Client: Which surface of the target, a ribonuclease P protein component from Alphaproteobacteria, does the binder cover?

Consultant: A patch of strands with neighbouring loops and helices, where exposed hydrophobic side chains lie among lysines and arginines. Every structure and outcome here is computed, not measured.

Client: The target reads: MCSTLGDKNQSISSLKNRADFLRLNKSGKKWIAKNLIIQADEGTGEGRLRYGITVTKKTYKSAVKRNRIKRRLRALANDILKNKAIKNKDYVLIGRPSTLDAPYQTLEKDLIWCLKRMECHA

The starting design, a 64-residue minibinder, reads: QQLPALDREEMEFVLQQFAEYGEEFGEPVEEIRRWFREFLREMFDLSDEQEAEFMAMFDRYLNQ

The two are predicted to dock like this:
Amino acid sequence: MCSTLGDKNQSISSLKNRADFLRLNKSGKKWIAKNLIIQADEGTGEGRLRYGITVTKKTYKSAVKRNRIKRRLRALANDILKNKAIKNKDYVLIGRPSTLDAPYQTLEKDLIWCLKRMECHA
Amino acid sequence: QQLPALDREEMEFVLQQFAEYGEEFGEPVEEIRRWFREFLREMFDLSDEQEAEFMAMFDRYLNQ
Repeated sequence: MCSTLGDKNQSISSLKNRADFLRLNKSGKKWIAKNLIIQADEGTGEGRLRYGITVTKKTYKSAVKRNRIKRRLRALANDILKNKAIKNKDYVLIGRPSTLDAPYQTLEKDLIWCLKRMECHA
Repeated sequence: QQLPALDREEMEFVLQQFAEYGEEFGEPVEEIRRWFREFLREMFDLSDEQEAEFMAMFDRYLNQ
């Protein structure tokens, strides 16, 4: 019963290997907002929240722009997924072109809306 | 590679999300329509005929 607190490696992570990405791509539903998309699927059963971030070259060829989107989505995941998403699931945040410039508060609203629709709220 | 997310049930789920987003955040239908077309092009490699089919589905769904 004494679940401990010291386990904080989940704040930022990519899915670790190609198999995890393929699994989510095949079975994860896409939950769509204007400035981001999120996928979710059952986790590994270890009780942890894991997440990854994808921004493709189809979105922007510029690596600088893709990296800026990734940083914004990472901050969003730490602020929102960590506190409001159901544990023991895998999530992937997918950037859209508008993720680059949307106001941060709008990204927050988009993600919270998706989590409510996914039934992943706290 | 063409994703088989062309299943009617899956596309209806997608269309519902666009409509609900527009209602939740007060987006004009014209902007939701443009966003949907961009979404199709970002996520799939559709022929012109396939794109037109999905845009017609969008128009029927949102005009009801």

Each round alters the template, the best binder so far. Judge the variant with E24->D and E42->P: does binding drop?

Consultant: Yes, it is predicted to drop sharply, with no reliable pose. In the template, E24 rests on target W113, while E42 pairs with target R96 and touches P97. Proline removes that charge and may disrupt the second helix, though neither change is isolated.

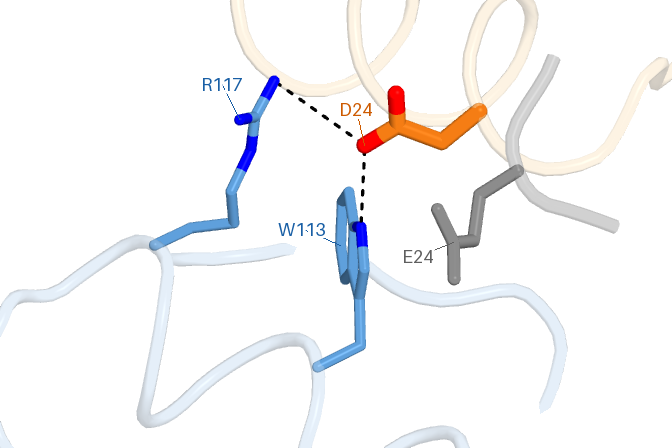
E24->D beside target W113 and R117, with the old side chain gray, the new one orange and target residues blue. These views use one predicted model apiece and draw its polar contacts as dashes; the text counts only contacts that most of the models share.

Client: Are L3->F, W35->N and M43->F likely to strengthen binding?

Consultant: Yes, likely, and this becomes the template. L3 has no steady partner, whereas F3 lies against target K30, I37 and I94. F43 trades the target's K30 for I94 and R96, keeping I37. N35 gives up tryptophan's packing on target I32, A33 and K34 but hydrogen-bonds to R96. Covering the isoleucines with aromatic rings plausibly outweighs the salt bridges lost by binder E38 and D45.

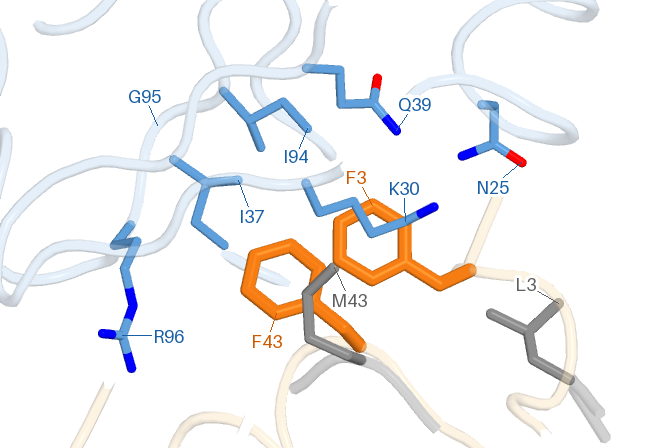
M43->F and L3->F near target K30, I37, I94 and R96.

Client: I'm tempted to drop Q17->E with F39->L and R41->A. Would I miss a better binder?

Consultant: No, predicted binding declines. Q17, in the first helix, hydrogen-bonds to the backbone of target K30 and I32. Glutamate cannot donate such bonds and instead engages target W31, R117 and H121. L39 loses target I37, while A41 keeps the backbone bond to target K58.

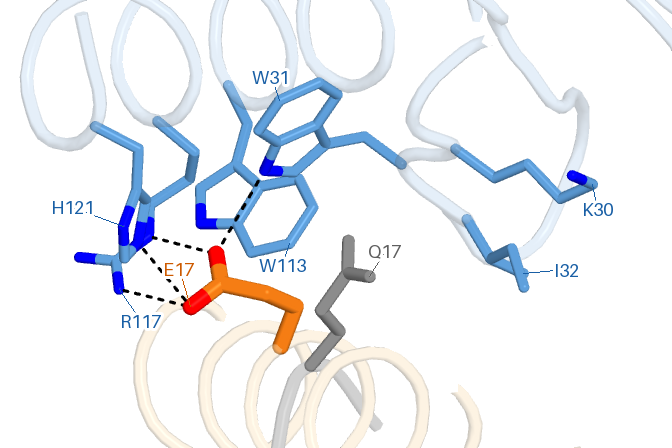
Q17->E among target K30, W31, I32, R117 and H121.

Client: Will the target be bound less tightly after F3->D and Q17->S?

Consultant: Yes, less tightly in the model. Aspartate leaves the target's hydrophobic I37 and I94, and serine seems too short for glutamine's backbone bonds. New salt bridges from binder E10 and D45 apparently don't compensate.

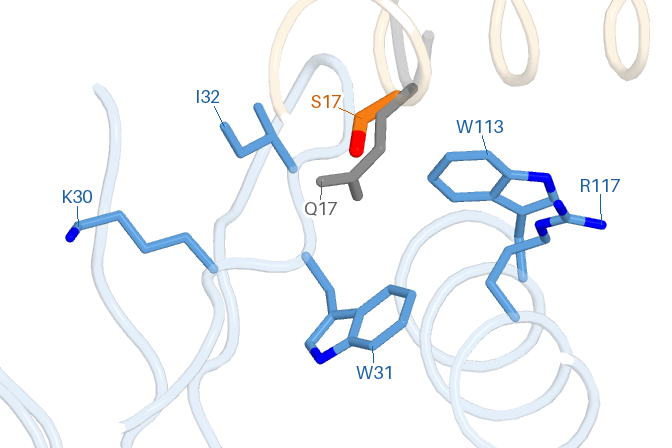
Q17->S beside target K30, W31 and I32.

Client: Judge F25->D with E38->A and E42->F: does binding drop?

Consultant: Yes, steeply, by prediction, and no dependable pose emerges. F25 lies on target K109 and W113, a surface a small acid would cover poorly. E38 only grazes target R96, but replacing E42 removes a salt bridge to it.

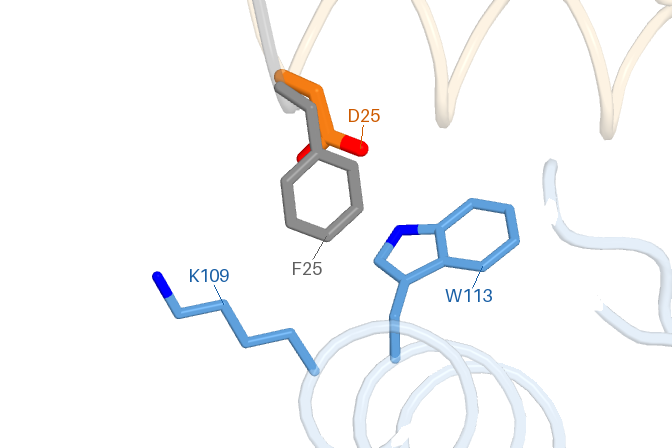
F25->D, overlaid on the template's pose, with target K109 and W113.

Client: Are F3->L and F13->M likely to strengthen binding?

Consultant: No, they probably weaken it. Leucine keeps target K30 but misses I37 and I94, and methionine loses F13's hold on target K29 and W31. Both sites seem to prefer a broad ring.

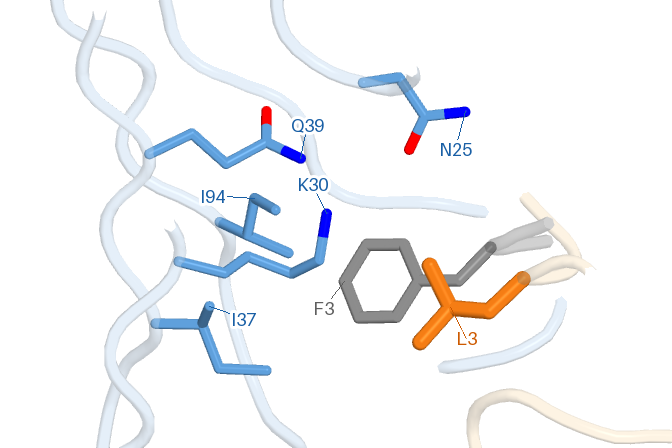
F3->L near target K30, I37 and I94.

Client: Would skipping F39->W with E42->W mean missing a better binder?

Consultant: No, expected binding falls a long way, and the placement is uncertain. F39 already fits against target I32 and I37, so tryptophan may crowd it, and position 42 again loses its charge.

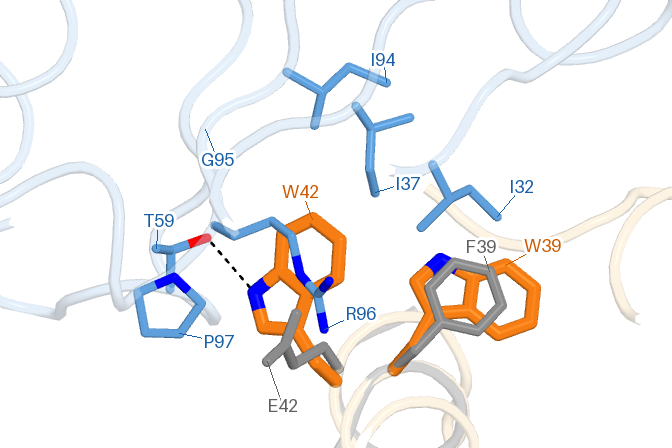
E42->W and F39->W near target I32, I37, R96 and P97.

Client: Will the target be bound less tightly after E24->D and F44->Y?

Consultant: No, more tightly in the prediction, so both enter the template. D24 still touches target W113, now adding a hydrogen bond to it and a salt bridge to R117. Y44 keeps the backbone bond to target K58, which binder D45 now pairs with. This suggests proline was the trouble in the first round.

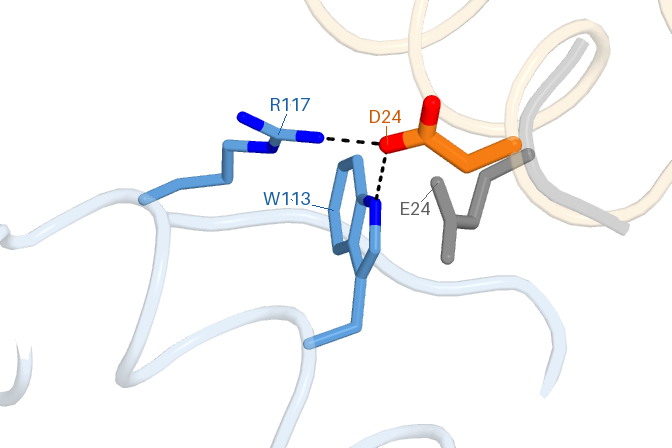
E24->D with target W113 and R117.

Client: Judge Q2->F with Y44->K: does binding drop?

Consultant: Yes, the computed binding drops. F2 gives up Q2's contacts with target N25 and T56 and takes over I37 and I94 from binder F3, so the rings seem to compete. K44 loses the backbone bond and puts a positive charge by target K58.

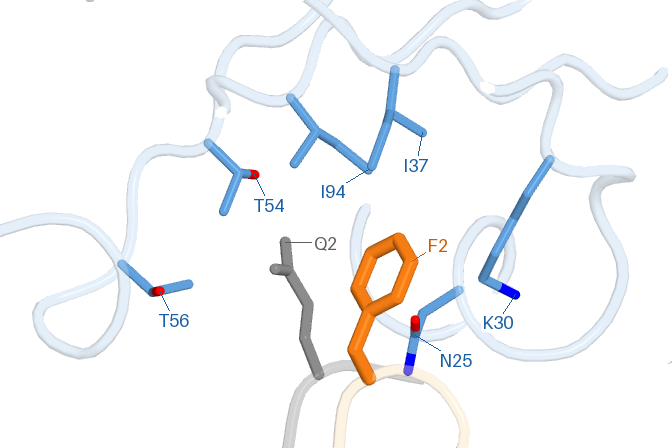
Q2->F near target N25, K30, I37 and I94.

Client: Are E38->M and F43->V likely to strengthen binding?

Consultant: No, they probably weaken it. Position 38 only brushes target R96 either way. Valine loses F43's packing on target I37, I94 and R96, making its smaller size the likelier cause.

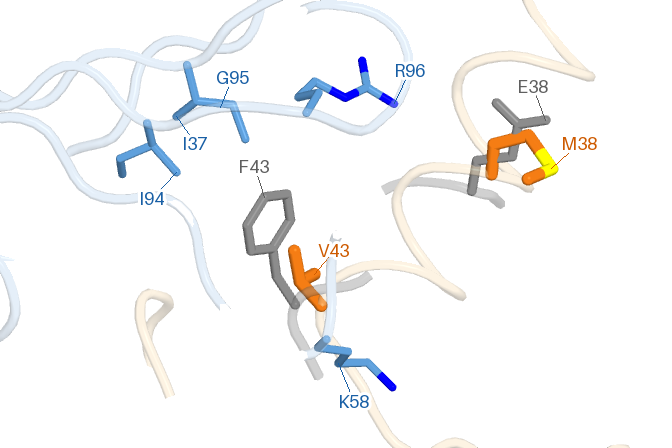
F43->V and E38->M near target I37, K58, I94 and R96.

Client: I'm tempted to drop Y21->W with Y44->E. Would I miss a better binder?

Consultant: No, it is predicted to bind far worse, without a trustworthy pose. Y21 nestles among target A33, K34, D110 and W113 and hydrogen-bonds to D110. Tryptophan is bulkier and lacks that hydroxyl, although E44 may contribute too.

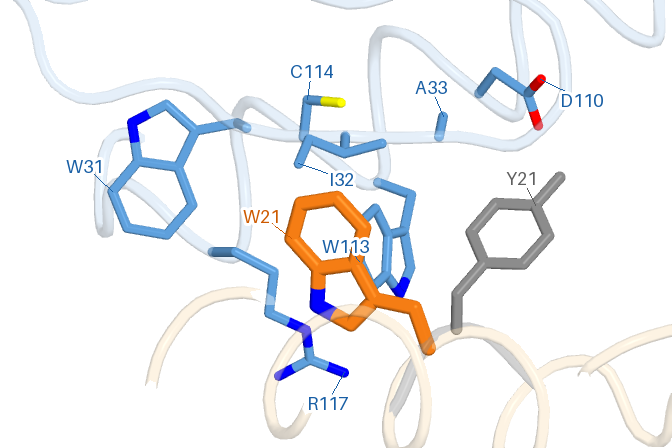
Y21->W, overlaid on the template's pose, with target A33, D110 and W113.

Client: Will the target be bound less tightly after Y21->D and F25->Y?

Consultant: Yes, much less, according to the model, which cannot place the binder with confidence. D21 would remove the ring and set an acid near target D110. What the added hydroxyl at 25 does is unclear.

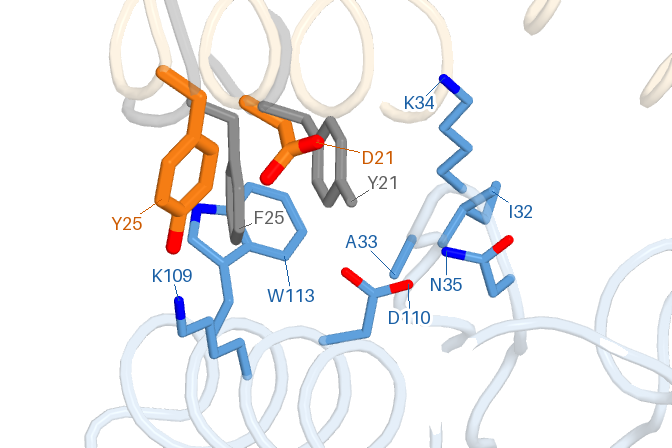
Y21->D and F25->Y, overlaid on the template's pose, near target K34, K109, D110 and W113.

Client: Judge F25->E with Y44->F: does binding drop?

Consultant: Yes, predicted binding collapses, leaving no convincing pose. Earlier templates tolerate F44, so suspicion falls on exchanging the ring over target K109 and W113 for a charge.

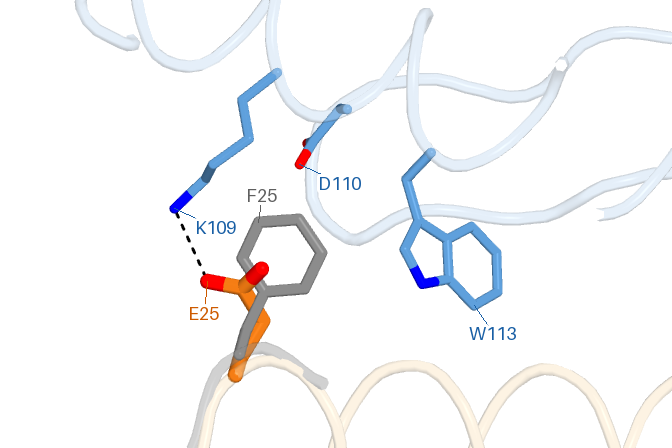
F25->E with target K109, D110 and W113.

Client: Are P4->L and E42->Y likely to strengthen binding?

Consultant: No, they probably weaken it greatly. L4 loses proline's contact with target N25, and binder F3 slips off target K30 and I37. Y42 finds target T56, K58 and I94, but that seems a poor trade for the R96 salt bridge.

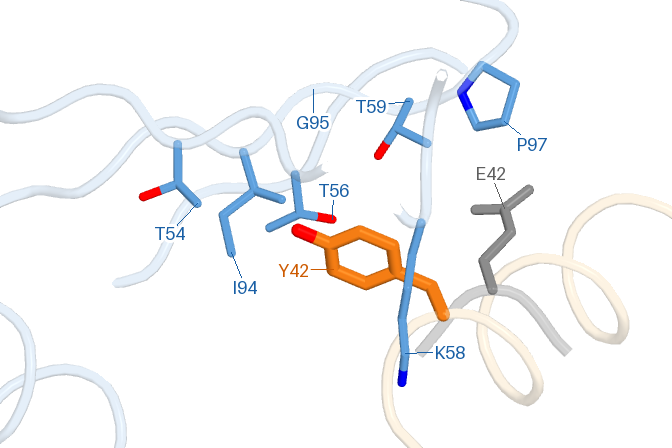
E42->Y near target T56, K58, I94 and P97.

Client: Would leaving out E38->D with E42->H mean missing a better binder?

Consultant: No, modelled binding is far weaker and the pose unresolved. Position 38 hardly touches the target, so I suspect histidine, which cannot match glutamate's negative charge at target R96.

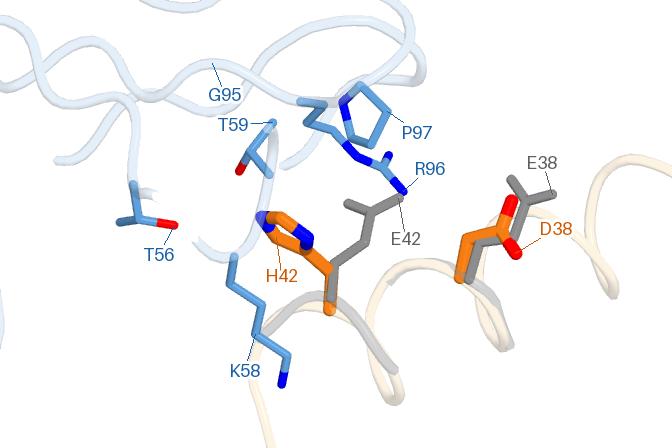
E42->H and E38->D, overlaid on the template's pose, near target R96 and P97.

Client: Will the target be bound less tightly after Y21->G and D24->E?

Consultant: Yes, far less tightly, as computed. Glycine abandons nearly all of tyrosine's contacts and may loosen the helix. E24 still touches target W113 but loses the hydrogen bond and the R117 salt bridge.

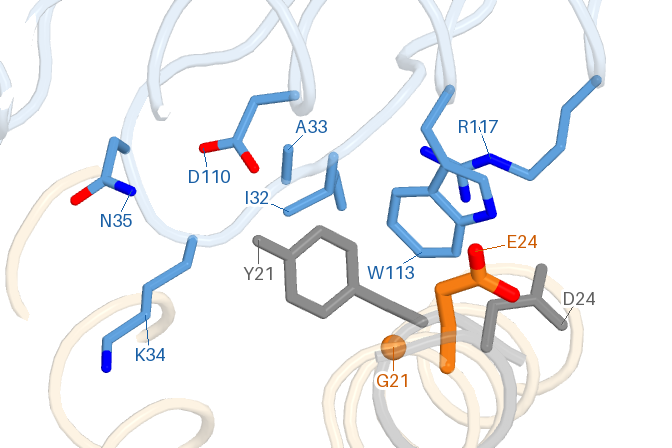
Y21->G and D24->E near target D110, W113 and R117.

Client: Judge Q2->L with L15->T: does binding drop?

Consultant: No, it is predicted to climb, and both join the template. Leucine exchanges Q2's backbone bond to target N25 and contact with T56 for packing on N25, T54 and I94. Unlike phenylalanine there, it leaves binder F3 in place, plausibly extending the hydrophobic cover. Position 15 has no steady target contact before or after, so contacts don't reveal its role.

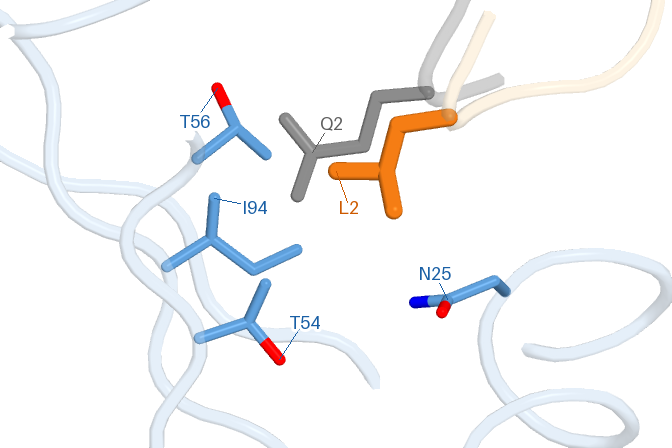
Q2->L with target N25, T54, T56 and I94.

Client: Are F3->K and E20->R likely to strengthen binding?

Consultant: No, they probably weaken it severely. Lysine loses F3's packing on target K30, I37, Q39 and I94. R20 touches target W113 but replaces the salt bridge to R117 with a meeting of like charges.

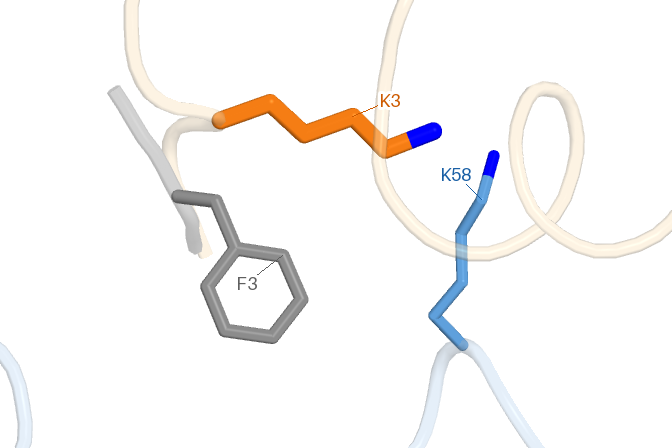
F3->K with target K58, the old binder overlaid on the new pose.

Client: I'm tempted to drop F25->M with Y44->E. Would I miss a better binder?

Consultant: No, predicted binding falls sharply. M25 still touches target K109 and W113, while E44 touches K58 without the backbone bond. Binder F3, F13 and F43 each lose a contact, though the local changes don't fully explain so large a fall.

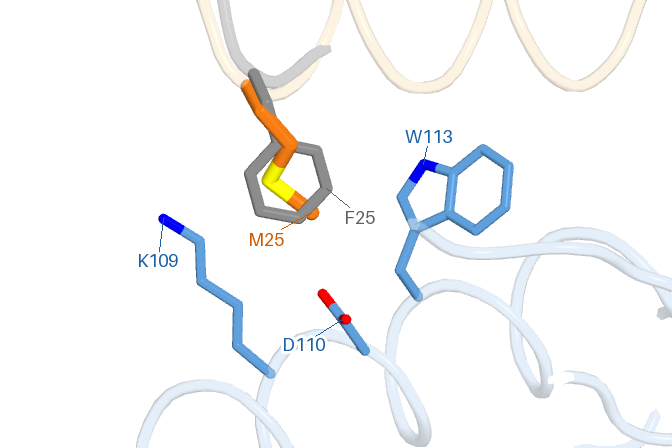
F25->M with target K109, D110 and W113.

Client: Which design is best overall?

Consultant: The template carrying Q2->L, L3->F, L15->T, E24->D, W35->N, M43->F and F44->Y. It has a confident predicted interface and is expected to bind far better than the start.

Its sequence is: QLFPALDREEMEFVTQQFAEYGEDFGEPVEEIRRNFREFLREFYDLSDEQEAEFMAMFDRYLNQ

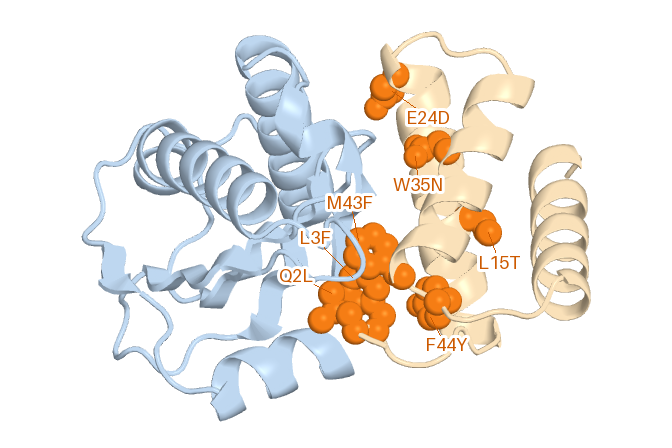
The final complex, with the target pale blue, the binder pale orange and side chains that differ from the start as orange spheres.

Client: So what does this target want from a binder?

Consultant: The predictions favor hydrophobic cover over target I32, I37 and I94, from binder L2, F3, F18, F39 and F43, with F13 on target W31. They favor Y21 and F25 against the helix bearing target W113, a short acid at 24, and Q17 bonding to the target's strand backbone. Around these, binder E20, E42 and D45 pair with target R117, R96 and K58.

Every variant replacing Y21, F25 or E42 fares far worse in the models, though each carries another change too. The predictions also discourage charges at 3 or 44, smaller side chains at 3 or 43, a competing ring at 2, and positive charge facing the target's lysines and arginines.